# Fitting a minibinder to the acetylase RimI

A tryptophan on a helix is the landmark of this binding site, which also offers tyrosines, histidines and loops with backbone available for hydrogen bonding. The target is ribosomal protein S18 acetylase RimI from Flavobacteriaceae, and the binder is a helical miniprotein of 64 residues.

Target sequence: MLTIVPFETKYTQIFKDLNIEWITEYFKVEEKDRELLENSQAAIIDKGGFIFIGLWNNEPVGCFALIRKNKERYELGKMAVSKSYHGLQIGQKLLLHAIDFAKNKNWNTLELYSSSKLDAALHIYKKYGFTETPLEDNLDYLRSDIKMELKLKQYNNEYQ

Starting binder: KQKFTESQIESLGVTEEEKRRMRALRAQILRLQAAGVSEDDPEYARLADAFYDILEAAFDKQPQ

Folding the sequences together gives this model.
């Protein structure tokens, strides 16, 4: 049974380990990865971001981060599921939680960076309403060649 | 509309066994499409669901 909880200091190492696993399997650890994973409190939490941990029967097995870009725009990243727990749709449950959290915070936009080699992920993001947008000129990660955004529908002209 | 592409089948983290099954499902779907079978047909829907079940299960293997 999956429960999703806010970050606590005791989850610092597992947040790092869950992400290093996929980064080293498919890619290479880049400078921005080190910044966020080695100093998650200072680089994410203290800058107004959020980290969530997925617990399967109280075992931490997944995570994601919401990295603040400005008051209304956050980047979804550092989403990972332990290899031993693949196939339980934990990733989609984490994604749905991130979207619901963003809506409850009345943010305007979730953005994410992905790769054209990750068609399963791209399919899921499109299923949840993300659309592809132009990449910026100066990327944080060499591995990223696709940017996607989700416009949060509760934001409109009547928003306070 | 849903699509059934080779790029989806070759996605990172999809096993060789899963690729073989997705290709078999795609071939059956394409035969139904060529025969003019509607996407609402139960057999078409069953095959499409099976294809996307495999693809979506790979999401846990494709983190961000």
């Amino acid at each position: 049974m999956l429960t999703i909880v806010p970050f606590e200091t005791k989850y610092t190492q597992i947040f790092k380990d869950l992400n290093i696993e996929w980064i080293t399997e498919y890619f290479k650890v880049e400078e921005k990865d080190r910044e966020l994973l080695e100093n998650s409190q200072a680089a994410i939490i203290d800058k107004g971001g959020f980290i969530f941990i997925g617990l399967w029967n109280n075992e931490p097995v997944g995570c994601f981060a919401l990295i603040r870009k400005n008051k209304e725009r956050y980047e979804l990243g550092k989403m990972a599921v332990s290899k031993s727990y693949h196939g339980l749709q934990i990733g989609q449950k984490l994604l749905l939680h991130a979207i619901d959290f963003a809506k409850n915070k009345n943010w305007n936009t979730l953005e994410l960076y992905s790769s054209s080699k990750l068609d399963a992920a791209l399919h899921i993001y499109k299923k949840y309403g993300f659309t592809e947008t132009p990449l910026e000129d100066n990327l944080d990660y060499l591995r990223s060649d696709i940017k996607m955004e989700l416009k949060l529908k509760q934001y409109n002209n009547e928003y306070q | 509309k849903q699509k059934f592409t080779e790029s989806q089948i070759e996605s990172l983290g999809v096993t060789e066994e899963e690729k073989r099954r997705m290709r078999a499902l795609r071939a059956q779907i394409l035969r139904l499409q060529a025969a003019g079978v509607s996407e609402d047909d139960p057999e078409y829907a069953r095959l499409a669901d099976a294809f996307y079940d495999i693809l979506e299960a790979a999401f846990d293997k494709q983190p961000q």

Every structure and outcome here is computed, and none has experimental confirmation. In the starting model, the binder's third helix lies against target H123 and I124, and its tail reaches the tryptophan, W22. Its first helix and the following loop meet the target around D119. Each step makes several replacements in the running best and is compared with it.

Step 1. Q8M/L12Y/P63V changes a glutamine whose backbone hydrogen-bonds to target D119, a leucine against target Y26, K117 and L118, and a proline against target W22 and A80. Carrying these replacements, the binder is predicted to attach far more firmly and becomes the running best. M8 grazes D119, Y12 rests on Y26, and V63 meets target M79 and A80. Removing proline may let the tail settle more comfortably, though the three effects cannot be separated.

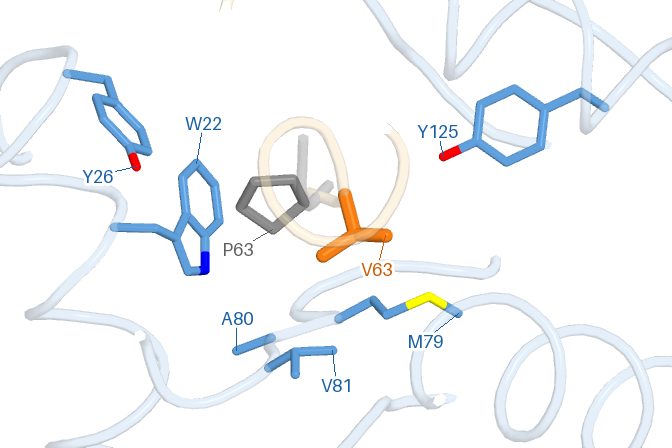
Binder P63V, with the old side chain gray, the new one orange, and target residues including W22, M79 and A80 blue. The close-ups each come from a single predicted structure, whose polar contacts are dashed; the description keeps to bonds found in a majority of the models.

Step 2. In L55F/E56Q/D60E/Q64E, the leucine touches target A120 and H123, and E56 forms a salt bridge with target K127. D60 hydrogen-bonds to the backbone of target G87 and G91, while Q64 touches target W22. Bearing this set, the binder is expected to bind far less strongly. F55 adds target D119, E60 reaches more loop backbone and E64 pairs with target R143, but the K127 bridge disappears. That loss, or strain from larger side chains, may outweigh the additions.

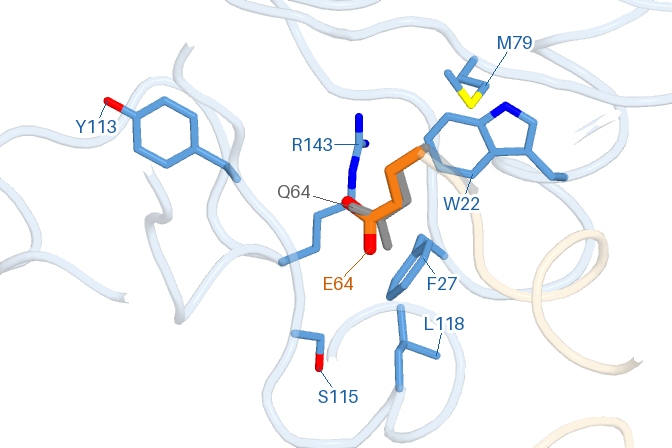
Binder Q64E among target W22, Y113 and R143.

Step 3. E10Q/Q64Y alters a glutamate with no lasting target contact and the terminal glutamine beside target W22. The prediction calls binding weakened relative to the running best, so the pair is dropped. Yet Y64 nestles among target W22, F27, Y113 and R143 and hydrogen-bonds to S144. These contacts do not explain the decline.

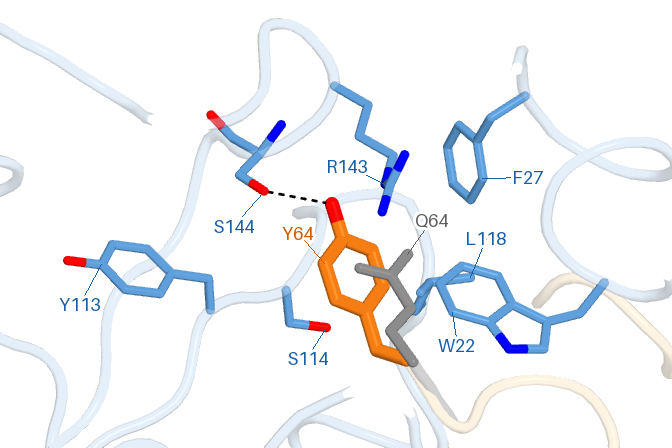
Binder Q64Y with target W22, F27, Y113 and S144.

Step 4. Y12A/T15S/L55Y/E56D replaces the tyrosine on target Y26, a threonine without a steady partner, and the helix residues facing target A120, H123 and K127. The computed verdict is strongly destabilizing for binding, and no reliable bound arrangement emerges. Removing one ring, adding another on the helix and shortening the acid could each disturb the fit.

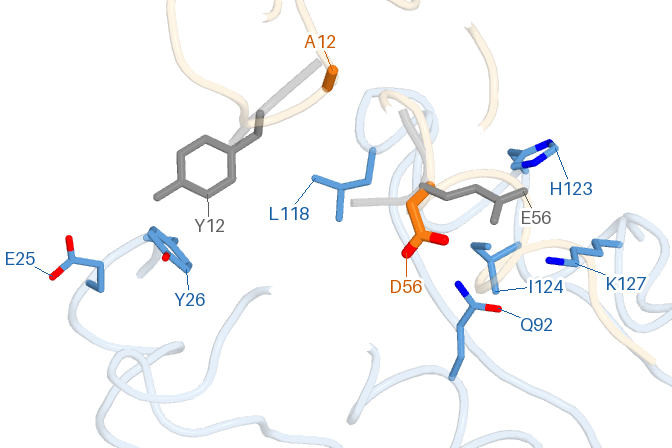
Binder E56D and Y12A, overlaid on the earlier design's pose, with target Y26, H123 and K127.

Step 5. F59K/D60N/Q62L/Q64E starts at a phenylalanine lodged among target G91, Q92, A121, I124 and Y125. D60 holds the target's G87 loop, Q62 bonds to the backbone of target A120 and A121, and Q64 touches target W22. The modelled hold becomes much looser, and the binder's placement is uncertain. Putting a charge into a largely nonpolar pocket is a plausible cause, as is losing the glutamine's hydrogen bonds at 62.

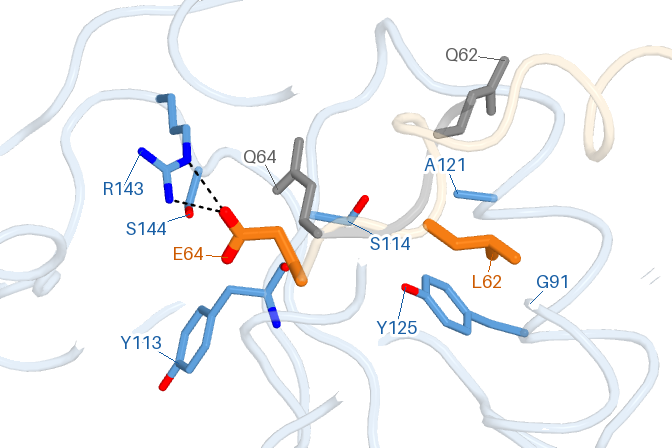
Binder Q64E and Q62L with target Y113, A121, Y125 and R143.

Step 6. V14F/Q64Y changes a loop valine with no regular target contact and the glutamine on target W22. With this pair, the binder is predicted to attach more firmly, and both replacements are kept. F14 reaches target A120. Y64 lies among target W22, F27, Y113, S114 and L118 and hydrogen-bonds to R143 and S144, a setting suited to a ring with a polar tip. Since Q64Y also appears in step 3, the difference presumably comes from adding F14, keeping E10, or both.

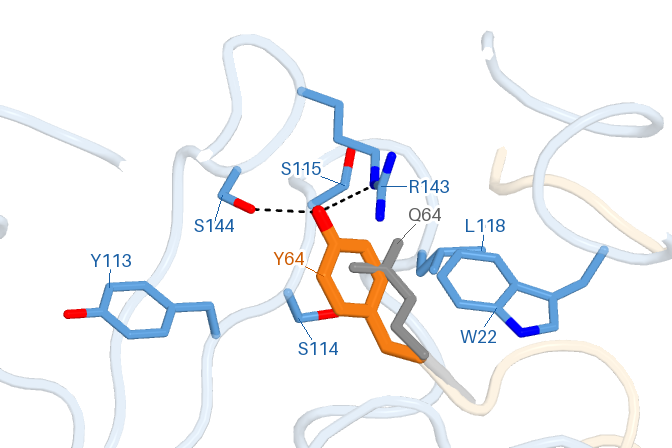
Binder Q64Y beside target W22, Y113, R143 and S144.

Step 7. F14L/Y64W exchanges the ring on target A120 and the tyrosine bonded to target R143 and S144. Bearing these replacements, the binder is expected to bind less strongly. L14 loses steady contact. W64 stays in the pocket and bonds to the backbone of target Y113, but gives up target W22 and the bonds to R143 and S144. Either position could account for the decline.

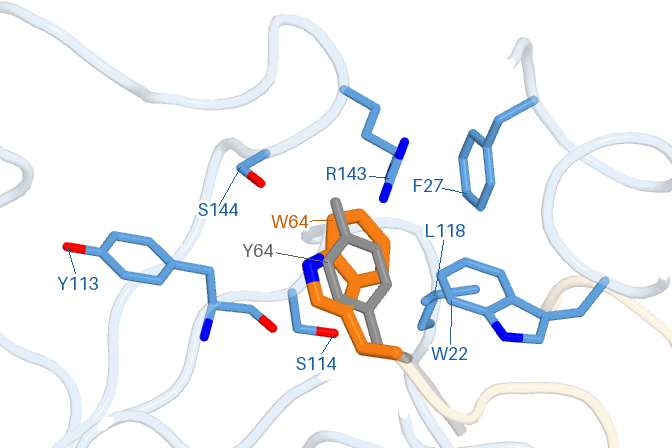
Binder Y64W with target W22, F27, Y113 and R143.

Step 8. S7A/Y12V/L55Y/V63Q involves a serine bonded to target D119 and a tyrosine now touching target Y26, F27, K117 and L118. The leucine sits on target H123, and the valine on M79 and A80. Predicted binding is greatly weakened relative to the running best. Y55 and Q63 gain hydrogen bonds, the former to D119 and the latter to target V81 and H86. However, A7 loses its partner and V12 keeps only Y26, and the new bonds may not repay those losses.

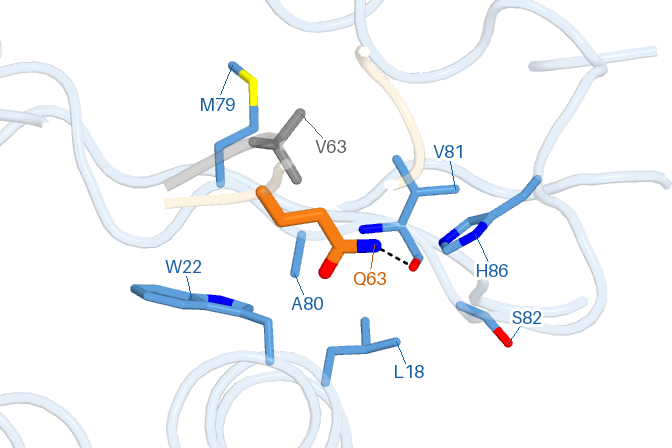
Binder V63Q with target M79, A80, V81 and H86.

Step 9. K3R/F14S/F59V/D60S changes a lysine near the similarly charged target K126, the ring on target A120, the ring in the target's I124 pocket and the loop-binding aspartate. The model judges this heavily destabilizing for binding and finds no dependable placement. The smaller side chains probably sacrifice both nonpolar packing and bonds to the loop backbone.

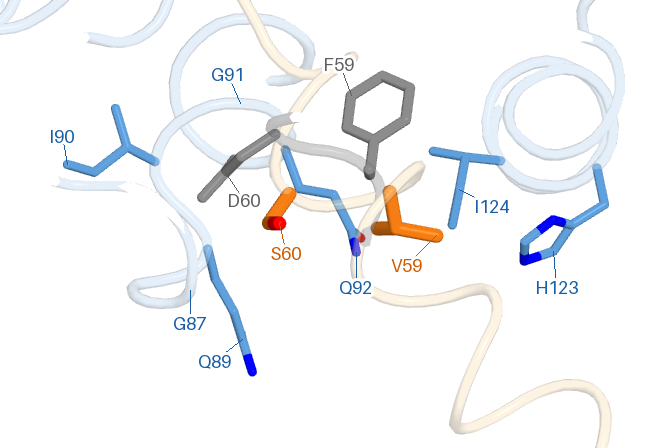
Binder D60S and F59V, overlaid on the earlier design's pose, with target G87, G91 and I124.

Step 10. F14M/E56Q/Q62D alters the ring on target A120, the salt bridge to target K127 and the glutamine bonded to the backbone of A120 and A121. The expected hold is far looser. M14 only brushes A120, Q56 keeps a hydrogen bond to K127 without the charge pairing, and D62 loses the backbone bonds. Aspartate is shorter than glutamine and its charged side chain cannot donate a hydrogen bond, which may contribute.

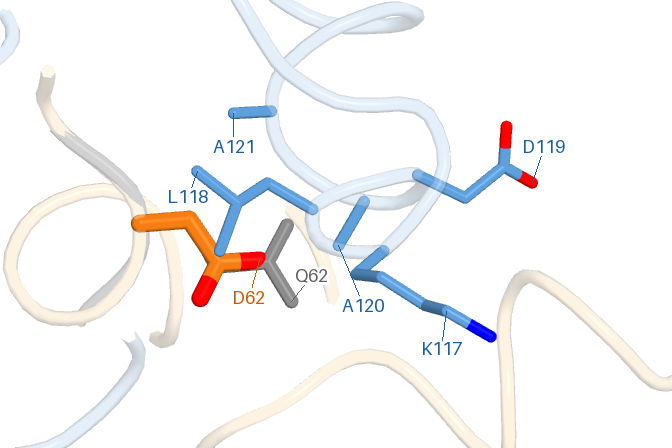
Binder Q62D beside target L118, A120 and A121.

Step 11. M8I/F14W/F59L/Y64H replaces M8 and F14 on target A120, along with the rings beside target I124 and W22. Carrying this set, the binder is predicted to attach much less firmly. I8 and W14 still touch A120, and L59 keeps the phenylalanine's neighbours, but H64 loses target W22, F27 and L118. The smaller residues at 59 and 64 may fill their pockets less completely.

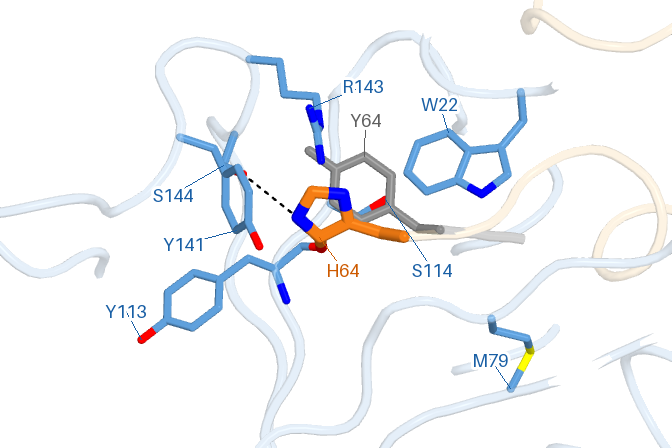
Binder Y64H with target W22, Y113, R143 and S144.

Step 12. Y12E/F14K/D60T changes the rings on target Y26 and A120 and the aspartate bonded to the backbone of target G87, I90 and G91. So altered, the binder is computed to bind far less strongly, with no trustworthy bound position. Charged side chains may be poor substitutes for those rings, and threonine lacks a carboxylate for the loop.

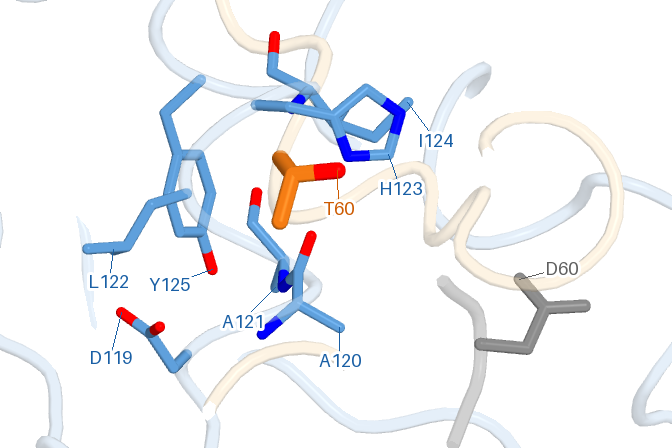
Binder D60T, overlaid on the earlier design's pose, with target A120, H123 and I124.

Step 13. L55Y/K61L swaps the leucine on target H123 and a lysine that leans on target H86 while its backbone bonds to target Y26. The prediction is for sharply weakened binding, and the new contacts cannot be read reliably. Tyrosine at 55 does find a place in step 8, so the uncertain placement may reflect K61L or the combination.

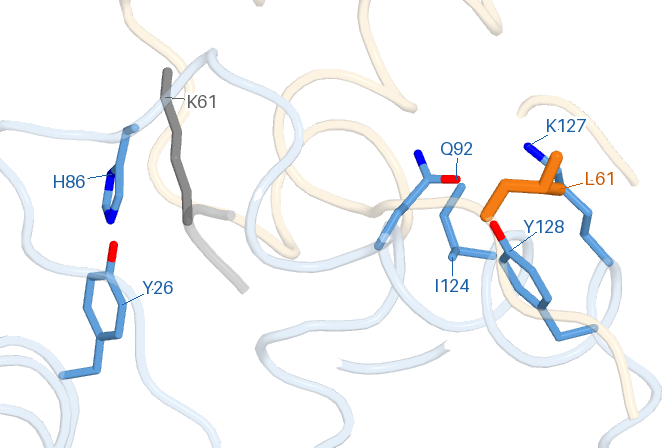
Binder K61L, overlaid on the earlier design's pose, with target residues including Y26 and H86.

Step 14. Y12R/D60P/Q62F affects the tyrosine on target Y26 and F27, the aspartate at the target's G87 loop and the glutamine at target A120 and A121. The modelled verdict is severely destabilizing for binding, with no convincing bound structure. Proline may distort the helix, and neither it nor phenylalanine can supply the former side-chain hydrogen bonds.

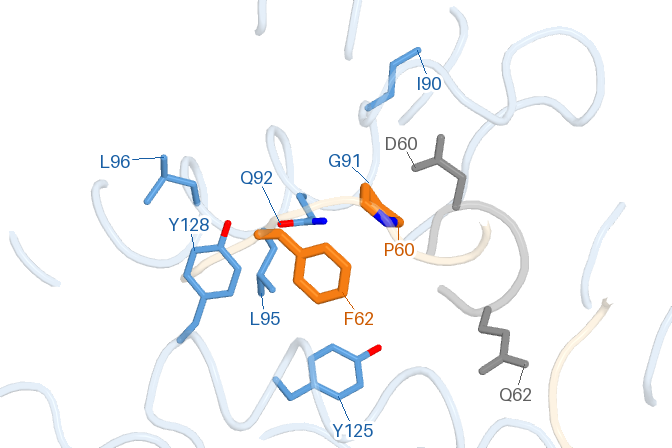
Binder Q62F and D60P, overlaid on the earlier design's pose, with target G91, Q92 and Y125.

Step 15. S11K/K61M/Y64R replaces a serine against target L118 and D119, the lysine on target H86 and the terminal tyrosine bonded to target R143 and S144. The predicted grip is much looser, and the binder's position is unresolved. Arginine at 64 might be repelled by R143, while lysine may crowd the serine's space.

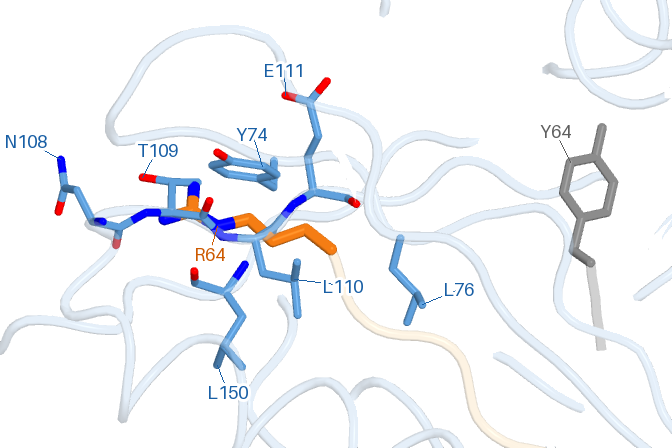
Binder Y64R, overlaid on the earlier design's pose, with target Y74, L76 and E111.

Step 16. S7A/M8P/E56D/K61S changes residues that touch target D119, A120, K127 and H86, respectively. With these replacements, the binder is expected to attach far less firmly. A7 lets go of D119, P8 only skims it, and S61 loses H86. D56 retains the salt bridge but no longer reaches target Q92. These losses probably add up, and proline may also unsettle the first helix.

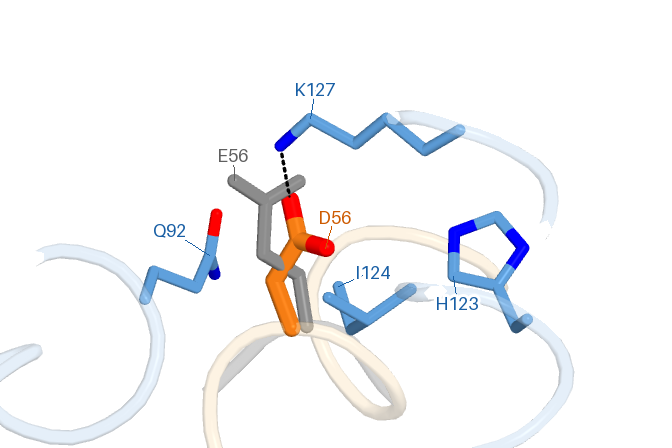
Binder E56D with target Q92, H123, I124 and K127.

Step 17. M22L/D49A/Y52N/A58S changes a tyrosine resting on target H123 and three helix residues without steady target contacts. Bearing this set, the binder is predicted to bind more strongly and becomes the running best. Binder N52 and Q2 hydrogen-bond to H123, and S11 bonds to the backbone of target D119 and A120, although binder Q62 loses its bonds to the target backbone. Binder K3 also no longer sits close to target K126. Better polar pairing may explain the gain, but no single replacement can be credited.

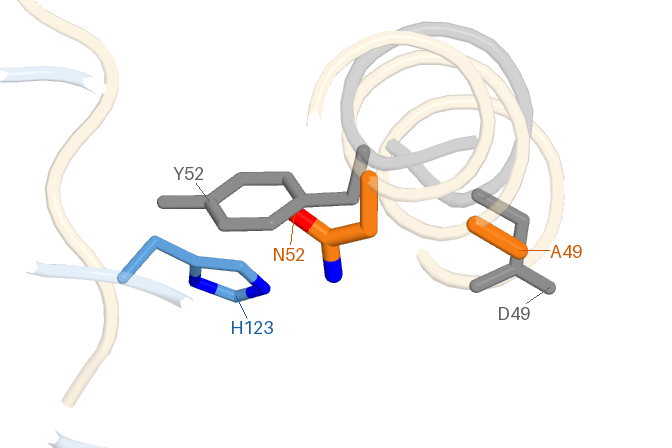
Binder Y52N and D49A with target H123.

The best design overall comes from step 17 and is predicted to bind far better than the start. It carries Q8M/L12Y/P63V from step 1, V14F/Q64Y from step 6 and M22L/D49A/Y52N/A58S.

Final binder: KQKFTESMIESYGFTEEEKRRLRALRAQILRLQAAGVSEDDPEYARLAAAFNDILEASFDKQVY

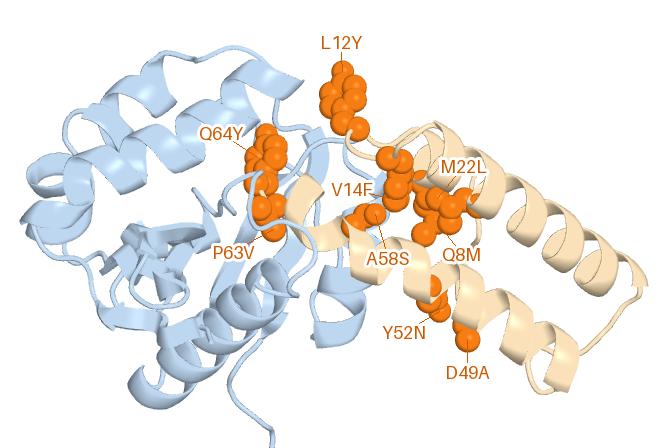
The whole final complex, with the target pale blue, the binder pale orange and side chains that differ from the start as orange spheres.

What does RimI want from a binder? Because replacements come in groups, the preferences at single positions are inferences. The predictions favor an interface carried by the third helix and tail: glutamate at binder position 56 for target K127, phenylalanine at 59 for the pocket by target I124 and Y125, and aspartate at 60 for the target backbone from G87 to G91. They also favor lysine at 61, glutamine at 62, a compact valine at 63 and, in the company of F14, tyrosine at 64 beside target W22.

Around that core, the predictions favor small polar serines at binder positions 7 and 11, tyrosine at 12, phenylalanine at 14, and a hydrogen-bonding asparagine at 52 facing target H123. They argue against aromatic bulk at 55, proline within the helices, shrinking or charging the interface rings at 12, 14, 59 and 64, and changing the length or charge of the acids at 56 and 60.